Designing a minibinder against an Actinocatenispora Clp protease subunit

The target was the ATP-dependent Clp protease proteolytic subunit from Actinocatenispora.

Target sequence: MTATATARYGAWPGSTPEWQVPGGPTPGPGRPERRPAVSEAGVAPWLEQRMFEQQLVAVSGPVTAELASRVGSQLMTLDALAGPRGGRITMQVSSVDGDLSAAFALMDVLDLMRTPVRAVALGTVGGAALGVYAAATERVAYPHARFVVSEPRVDRLAGTADQVTLAAGAHLRLLEDLAVRLAERTGRTRAQIERELSDRHEMSATEAVEYGLVERLTSDDSGPAR

Starting binder sequence: NAKKYLESSSLFRFMLKSLDKILRENFPNIEQTEEAVESAEKEFEELFDEKGIDFEDYKESFRRFRKRLLEELKEEFEKKQ

Predicted structure:
Amino acid sequence: MTATATARYGAWPGSTPEWQVPGGPTPGPGRPERRPAVSEAGVAPWLEQRMFEQQLVAVSGPVTAELASRVGSQLMTLDALAGPRGGRITMQVSSVDGDLSAAFALMDVLDLMRTPVRAVALGTVGGAALGVYAAATERVAYPHARFVVSEPRVDRLAGTADQVTLAAGAHLRLLEDLAVRLAERTGRTRAQIERELSDRHEMSATEAVEYGLVERLTSDDSGPAR
Amino acid sequence: NAKKYLESSSLFRFMLKSLDKILRENFPNIEQTEEAVESAEKEFEELFDEKGIDFEDYKESFRRFRKRLLEELKEEFEKKQ
């Protein structure tokens, strides 16, 4: 490491009071860089705003209640702003699982929207995120995306035994609703979907097209020249 | 008829398998697990009623599941100490 050649005390390490000072909206060091890793917290707020301006929202990382509220609000706002001419909202999905109740809150938003939503899968889409993906009007995938038909996990529940049991019962009802939604989208039987959810059925993007979950790959989209 | 029975039996097995996973993964002791299983039977009954399925056909199977689950968890807890 030869950074010492130009390493004044004000370079990267040991700088700089300025990046510790909160400021206005700036891509620079307006806040101390204590932000969590992007993989844990999802998309950085400034990037999310840029995506929103392009009618692009991201479902990245675990589908939590916080993510569902944030993305749901973004979707509803974009839907309201689209007007009679409408446009298309792009929803990038990269999520291996999440809270099923949160996923259904997002699915309810997607079901009520008037503006078409195109879901684009990248990385892995699995568990509860399958419901969010399946609720989109259009469903495409990057060629190396993977899909895992898997049961959503139930995170550790807190509270009295009665509270935990009610939460478990609600999860089971939603789990059946997820299986029904996936069966409707793929044309497969509910029983087959239930079996595959239990067995953790993994697919490539190409296999997911044959399965009926994905309509086409982005590589199949050769653009207006066709 | 046979098609409706196969569909309700498939649903029951799916829900029961999922409940088994939830109970084993989320309840830290046998007492809470036993309470949860009892409450879960009510939830199954309501779900099946909403779908027009008579849960009476499945009560004995649920009782066997409850007995097996609690026995297995009791053995696991005693081995871990």

All structures and effects described here came from computer predictions, assessed where the two proteins meet, rather than from measurements.

Candidate 1. The outcome of N26S was a predicted gain in binding over the starting design. Binder N26, at the end of helix 1, had only grazed target D155, R156 and L157, and the smaller serine just brushed R156, L157 and V164. Elsewhere, binder S10 and A36 settled against target A191 and A161, while binder E7, L19 and E46 lost their links to target R190, L172 and R173. The benefit may have come from a small shift in how the binder sat. This candidate became the reference, the best design so far and the base for further mutations.

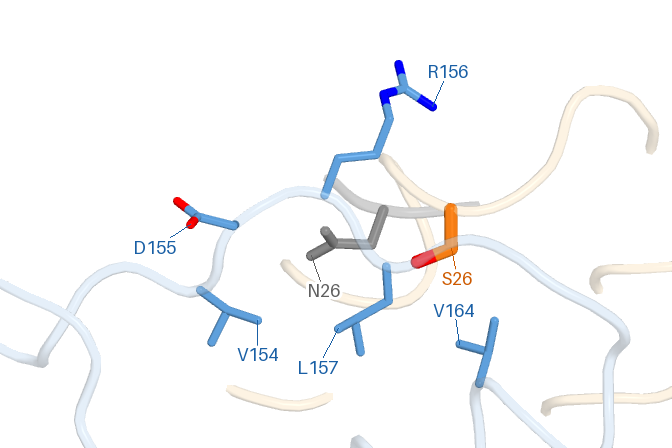
N26S beside target R156, L157 and V164, with the old side chain in gray, the new one in orange and the target's residues in blue. Only one of the repeated predictions is pictured each time, with dashes for its possible hydrogen bonds; the description keeps to bonds found in a majority of the models.

Candidate 2. The binding call for S10K was a large predicted loss. In helix 1, the serine had rested against target A191 and hydrogen-bonded to target E194. Lysine might seem a good partner for that glutamate, but the variant could not be placed reliably on the target. The site may have room only for a short side chain.

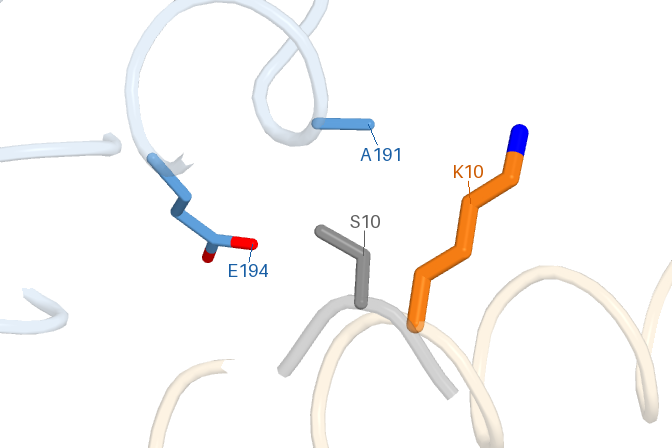
S10K with target A191 and E194.

Candidate 3. The E50D mutation compromised predicted affinity. Both glutamate and aspartate at this helix 2 position formed a salt bridge with target R173, but binder S10 lost its contact with target A191. Aspartate is one carbon shorter, so keeping the bridge may have pulled the binder slightly out of position.

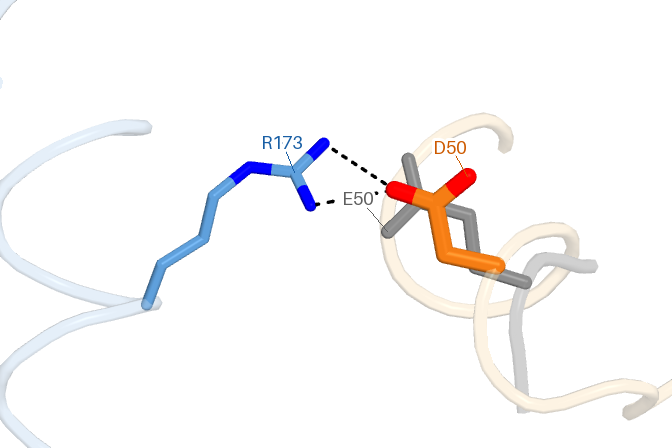
E50D with target R173.

Candidate 4. Predicted binding with F14H worsened sharply. The phenylalanine, in helix 1, had lain against target L175, E194 and L197, and with histidine no dependable binding arrangement emerged. A smaller, more polar ring probably made a poor cover for the two leucines.

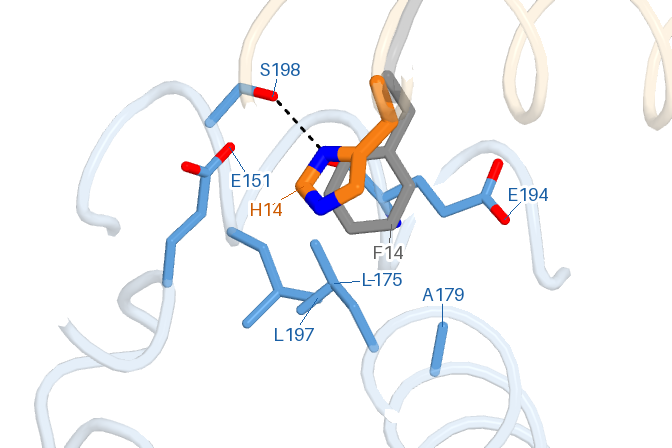
F14H among target L175, A179, E194 and L197.

Candidate 5. With E25W, F27W, S39K and L47E together, the modelled interaction lost much of its strength against the reference. Binder E25 had made a backbone hydrogen bond to target R156, and F27, in the loop after helix 1, had covered target A161 and V164. In helix 2, S39 had hydrogen-bonded to target D162 and touched T165, while L47 had leaned on target R173. The variant had no trustworthy placement, and the blame could not be assigned to any one mutation.

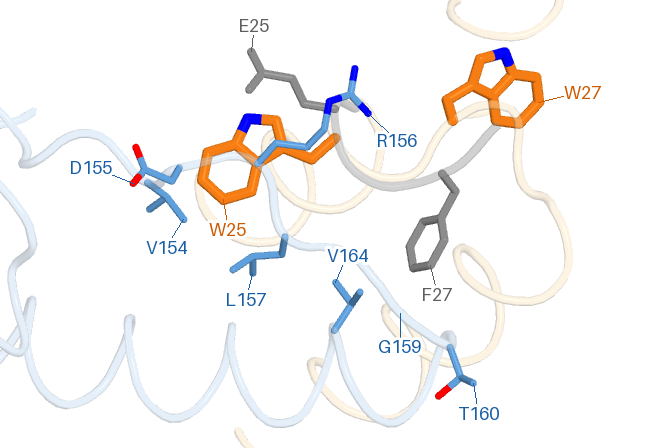
E25W and F27W laid onto the earlier design's pose, near target R156, L157 and V164.

Candidate 6. Judged against the reference, the K17I variant's predicted hold was far looser. The lysine in helix 1 had lain along target S198, close to the acidic D199 and E151, and its replacement left the binder's position uncertain. A branched, nonpolar side chain likely suited this polar patch less well than a flexible, positive one.

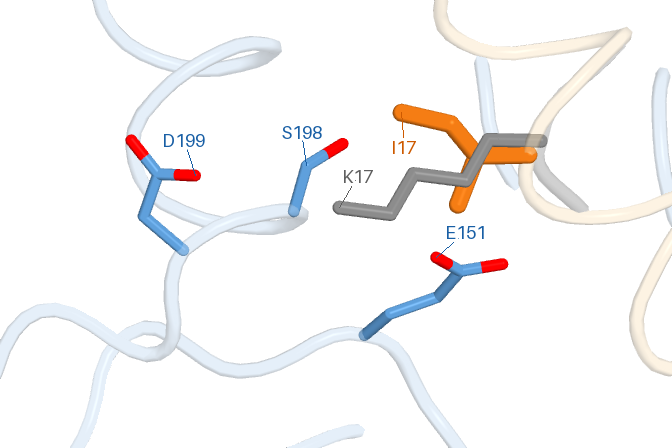
K17I laid onto the earlier design's pose, with target E151, S198 and D199.

Candidate 7. The outcome of combining S10K, K21E, E25K and A40F was a large predicted loss of binding, with no reliable complex. Binder S10 had engaged target A191 and E194, K21 had formed a salt bridge with target E151, E25 had bonded through backbone to target R156, and A40 had skimmed target T165. K21E could have turned attraction into repulsion, and A40F could have crowded the target's helix. However, S10K had been enough to do this much harm alone, so little could be learned about the other three.

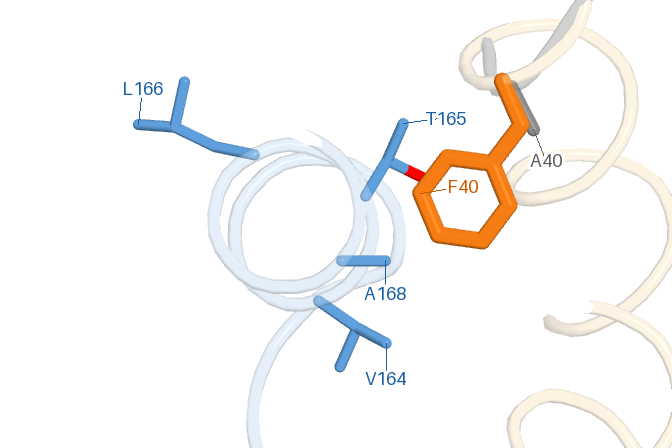
A40F laid onto the earlier design's pose, beside target V164, T165, L166 and A168.

Candidate 8. The binding call for F14G was a steep predicted loss. Glycine removed the ring that had met target L175, E194 and L197, and the model found no convincing way to seat the binder. Glycine also tends to destabilize helices, but together with F14H, the result suggested that this site needs a large hydrophobic side chain.

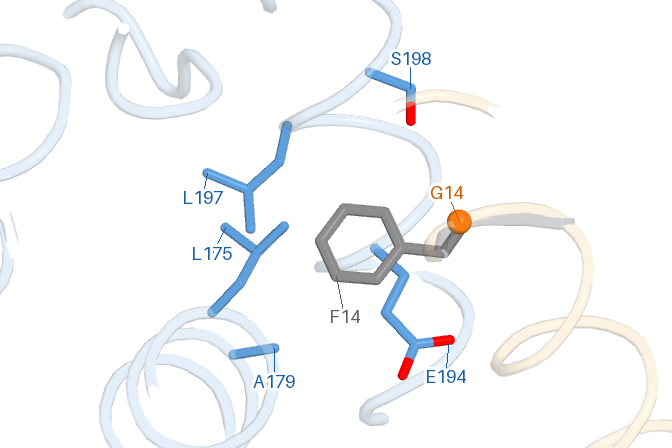
F14G laid onto the earlier design's pose, facing target L175, E194 and L197.

Candidate 9. The E50Q mutation severely compromised predicted affinity, and the binding arrangement became uncertain. Glutamine has the length of glutamate but lacks the charge behind its salt bridge to target R173. Since the shorter aspartate had done less damage, charge seemed to matter most here, and reach second.

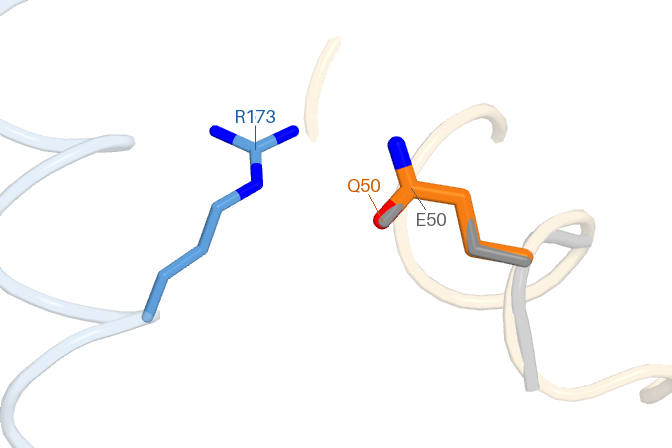
E50Q with target R173.

Candidate 10. Predicted binding with L47M improved greatly. Leucine and methionine at this helix 2 position both rested against target R173, so the contacts did not explain the size of the gain. An unbranched, flexible methionine may fit more closely along the arginine's nonpolar stem. L47M was carried into the new reference.

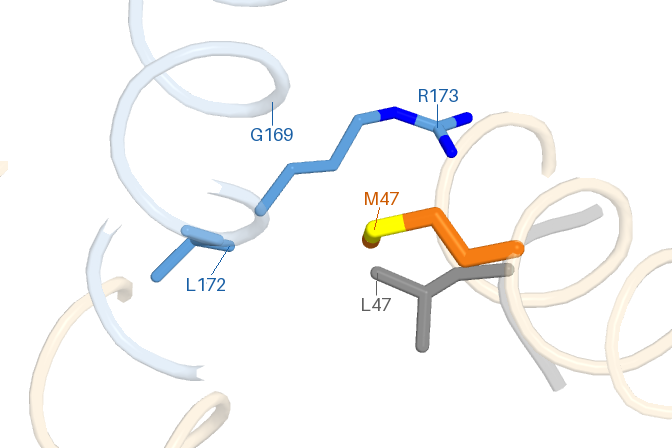
L47M near target G169, L172 and R173.

Candidate 11. The modelled interaction of the S18V variant was much weaker than that of the reference. The serine in helix 1 had hydrogen-bonded to target E151. Valine instead pressed against target L172 and L175, and binder E43 picked up a salt bridge with target R173. These additions apparently could not make up for taking a polar partner away from E151.

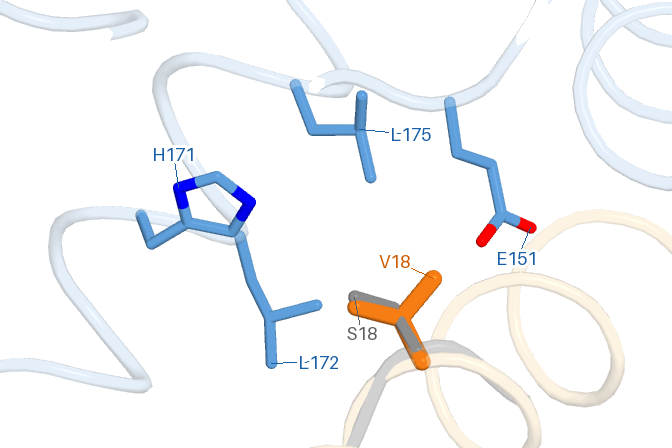
S18V among target E151, H171, L172 and L175.

Candidate 12. Judged against the reference, the Q32E variant's computed hold was far looser. Both side chains at this helix 2 position made only glancing contact with target A161, so the contacts offered no explanation. The added negative charge may have been unwelcome in a binder helix already rich in glutamates.

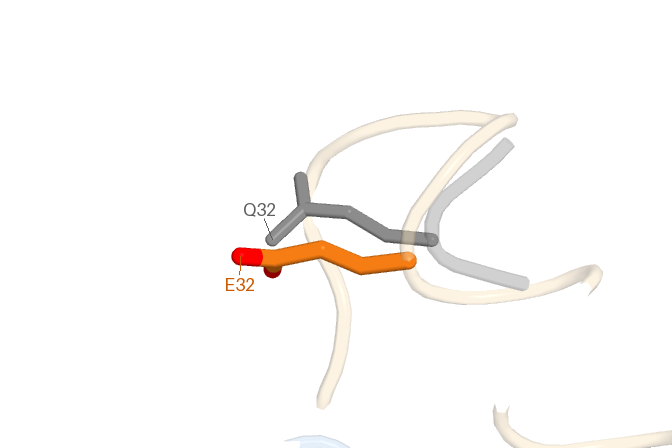
Q32E, with no target residue close enough to be drawn.

Candidate 13. The outcome of L11Y was a large predicted loss of binding. The leucine in helix 1 had touched target E176 and made a backbone hydrogen bond to target E194. Tyrosine kept the E176 contact and added a hydrogen bond to it, but the E194 bond disappeared. Binder M47 reached target L172, while binder K51 came close to the like-charged target R190. That repulsion may have contributed to the loss in this setting.

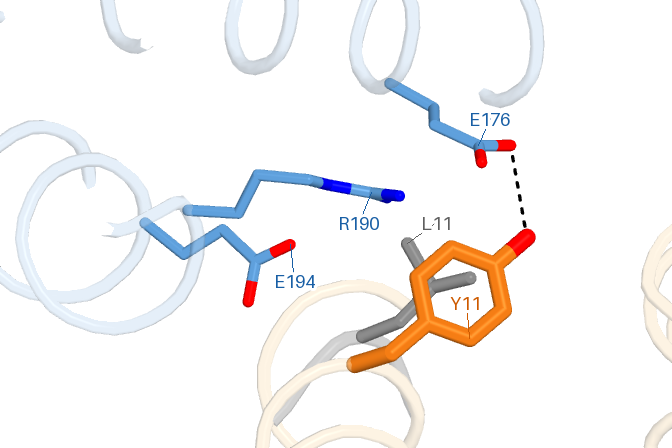
L11Y with target E176, R190 and E194.

Candidate 14. The binding call for E25L was a heavy predicted loss. Leucine kept the backbone hydrogen bond to target R156, and new contacts appeared between binder M15, S26 and E43 and target E176, L157 and R173, respectively. Removing a negative charge near R156 may have cost something, but the contacts themselves did not account for the drop.

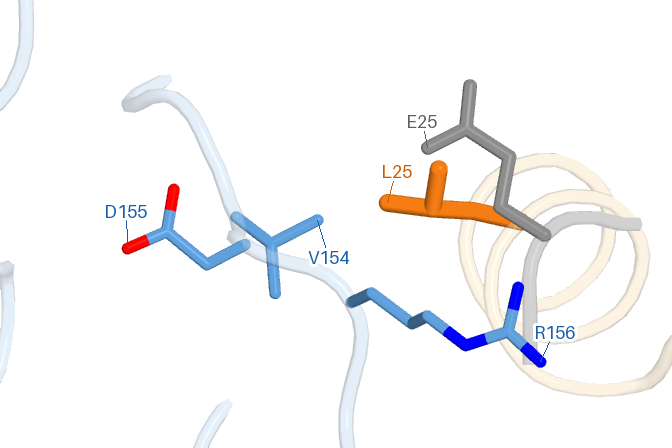
E25L near target V154, D155 and R156.

Candidate 15. Together, L11Y, E25L, E43I and D57K boosted predicted affinity. Binder Y11 again gained a hydrogen bond to target E176 and gave up the one to E194, while L25 lost the backbone bond and only grazed target V154 and R156. In helix 2, E43 had made faint contact with target T165, L166 and R173, whereas isoleucine nestled against T165 and G169. Position 57, in helix 3, had no lasting target contact before or after. Binder L6, F14 and M15 gained contacts with target R190, A179 and L175, although M47 left R173.

Two mutations that had each been harmful alone were thus part of a better design. Isoleucine plausibly suited the shallow surface around target G169, but neither E43I nor D57K was tested alone, so the credit belonged to the set. All four entered the reference.

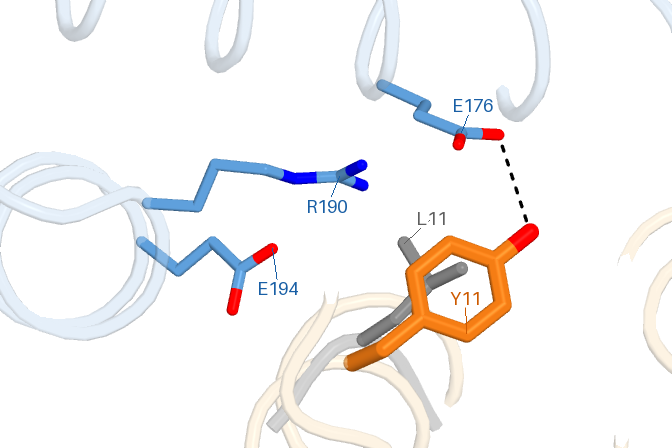
L11Y in the four-mutation candidate, with target E176, R190 and E194.

Candidate 16. Predicted binding with K4R held about level. In the binder's opening loop, lysine had brushed target R190, and arginine brushed both R190 and E184. Swapping one positive side chain for another at the fringe of the interface seemed to matter little, and the reference kept K4.

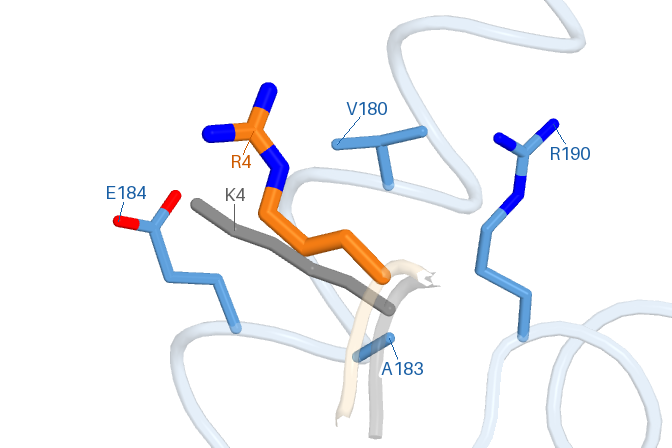
K4R near target E184 and R190.

Candidate 17. The modelled interaction of the S39K variant kept roughly the strength of the reference. Serine in helix 2 had touched target T165. Lysine spread across target A161, D162 and T165 and formed a salt bridge with D162, while binder E35 also reached A161. The cost of immobilizing a long side chain and displacing water may have offset these contacts. S39 stayed.

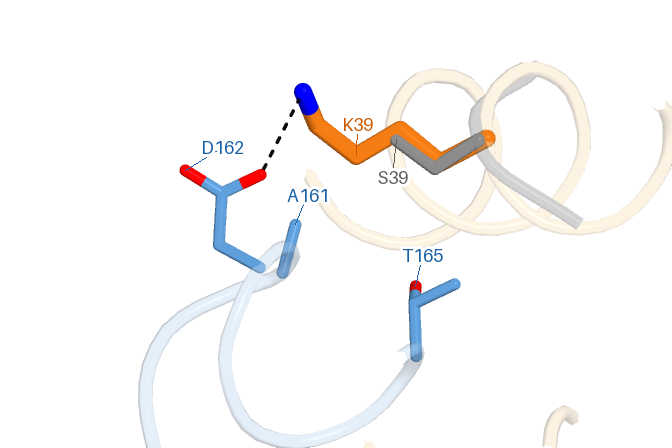
S39K with target A161, D162 and T165.

Candidate 18. Judged against the reference, the I43Y variant's predicted hold was much looser. Isoleucine had sat against target T165 and G169. Tyrosine lay against G169 and R173, hydrogen-bonding to the G169 backbone and to R173. Farther away, binder L6 and F14 lost contact with target R190 and A179, and binder K17 lost a salt bridge with target D199. The bulky ring may have levered the binder away from those sites.

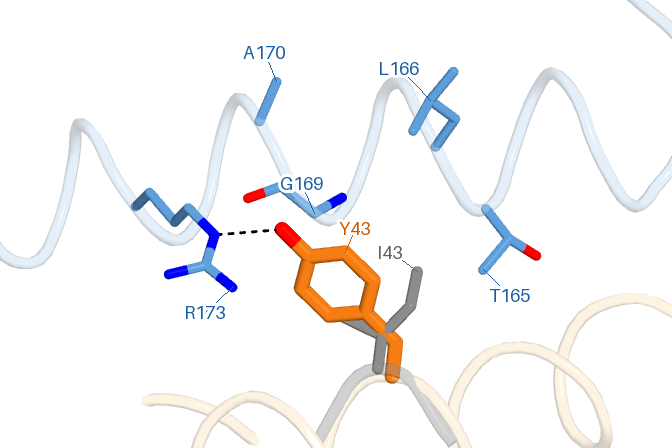
I43Y near target T165, G169 and R173.

The best design overall was candidate 15, which carried L11Y, E25L, N26S, E43I, L47M and D57K. It was predicted to bind far better than the starting design, with a confidently modelled interface.

Final binder sequence: NAKKYLESSSYFRFMLKSLDKILRLSFPNIEQTEEAVESAEKIFEEMFDEKGIDFEKYKESFRRFRKRLLEELKEEFEKKQ

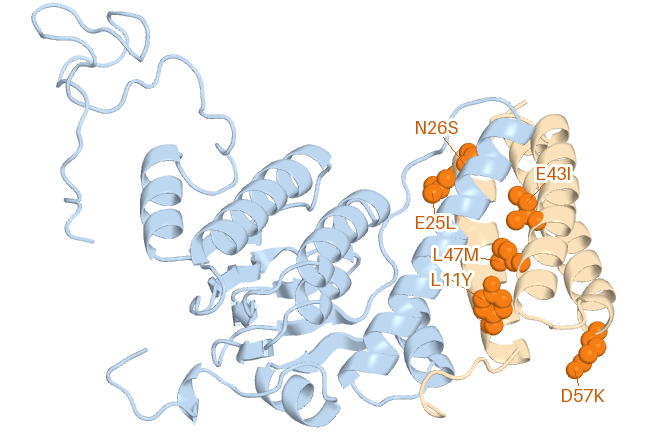
The final complex, with the target in pale blue, the binder in pale orange and the side chains that differ from the start as orange spheres.

The predictions favored a hydrophobic core with specific polar partners around it. Binder F14 covered target L175, A179 and L197, and did not tolerate histidine or glycine. Binder M15, I22 and F44, never mutated, extended that core over target L172, V154 and A168. On helix 2, methionine beat leucine at position 47, and the compact isoleucine beat tyrosine at 43, opposite target T165 and G169.

Among polar positions, the models favored a small hydrogen-bonding serine at binder 10 for target E194 and at 18 for target E151, which also paired with binder K21. They preferred lysine at 17 near target S198 and D199, serine at 26 beside target L157, and glutamate at 50, with both the charge and the reach for target R173. Binder positions 4 and 39 accepted the positive replacements tried, without benefit.

The predictions argued against lysine at binder 10, a bulky ring at 43, glutamate at 32, and nonpolar replacements at 17 or 18. They supported Y11 and L25 only as part of the combination with I43 and K57, and they repeatedly showed that extra contacts alone did not make a better design.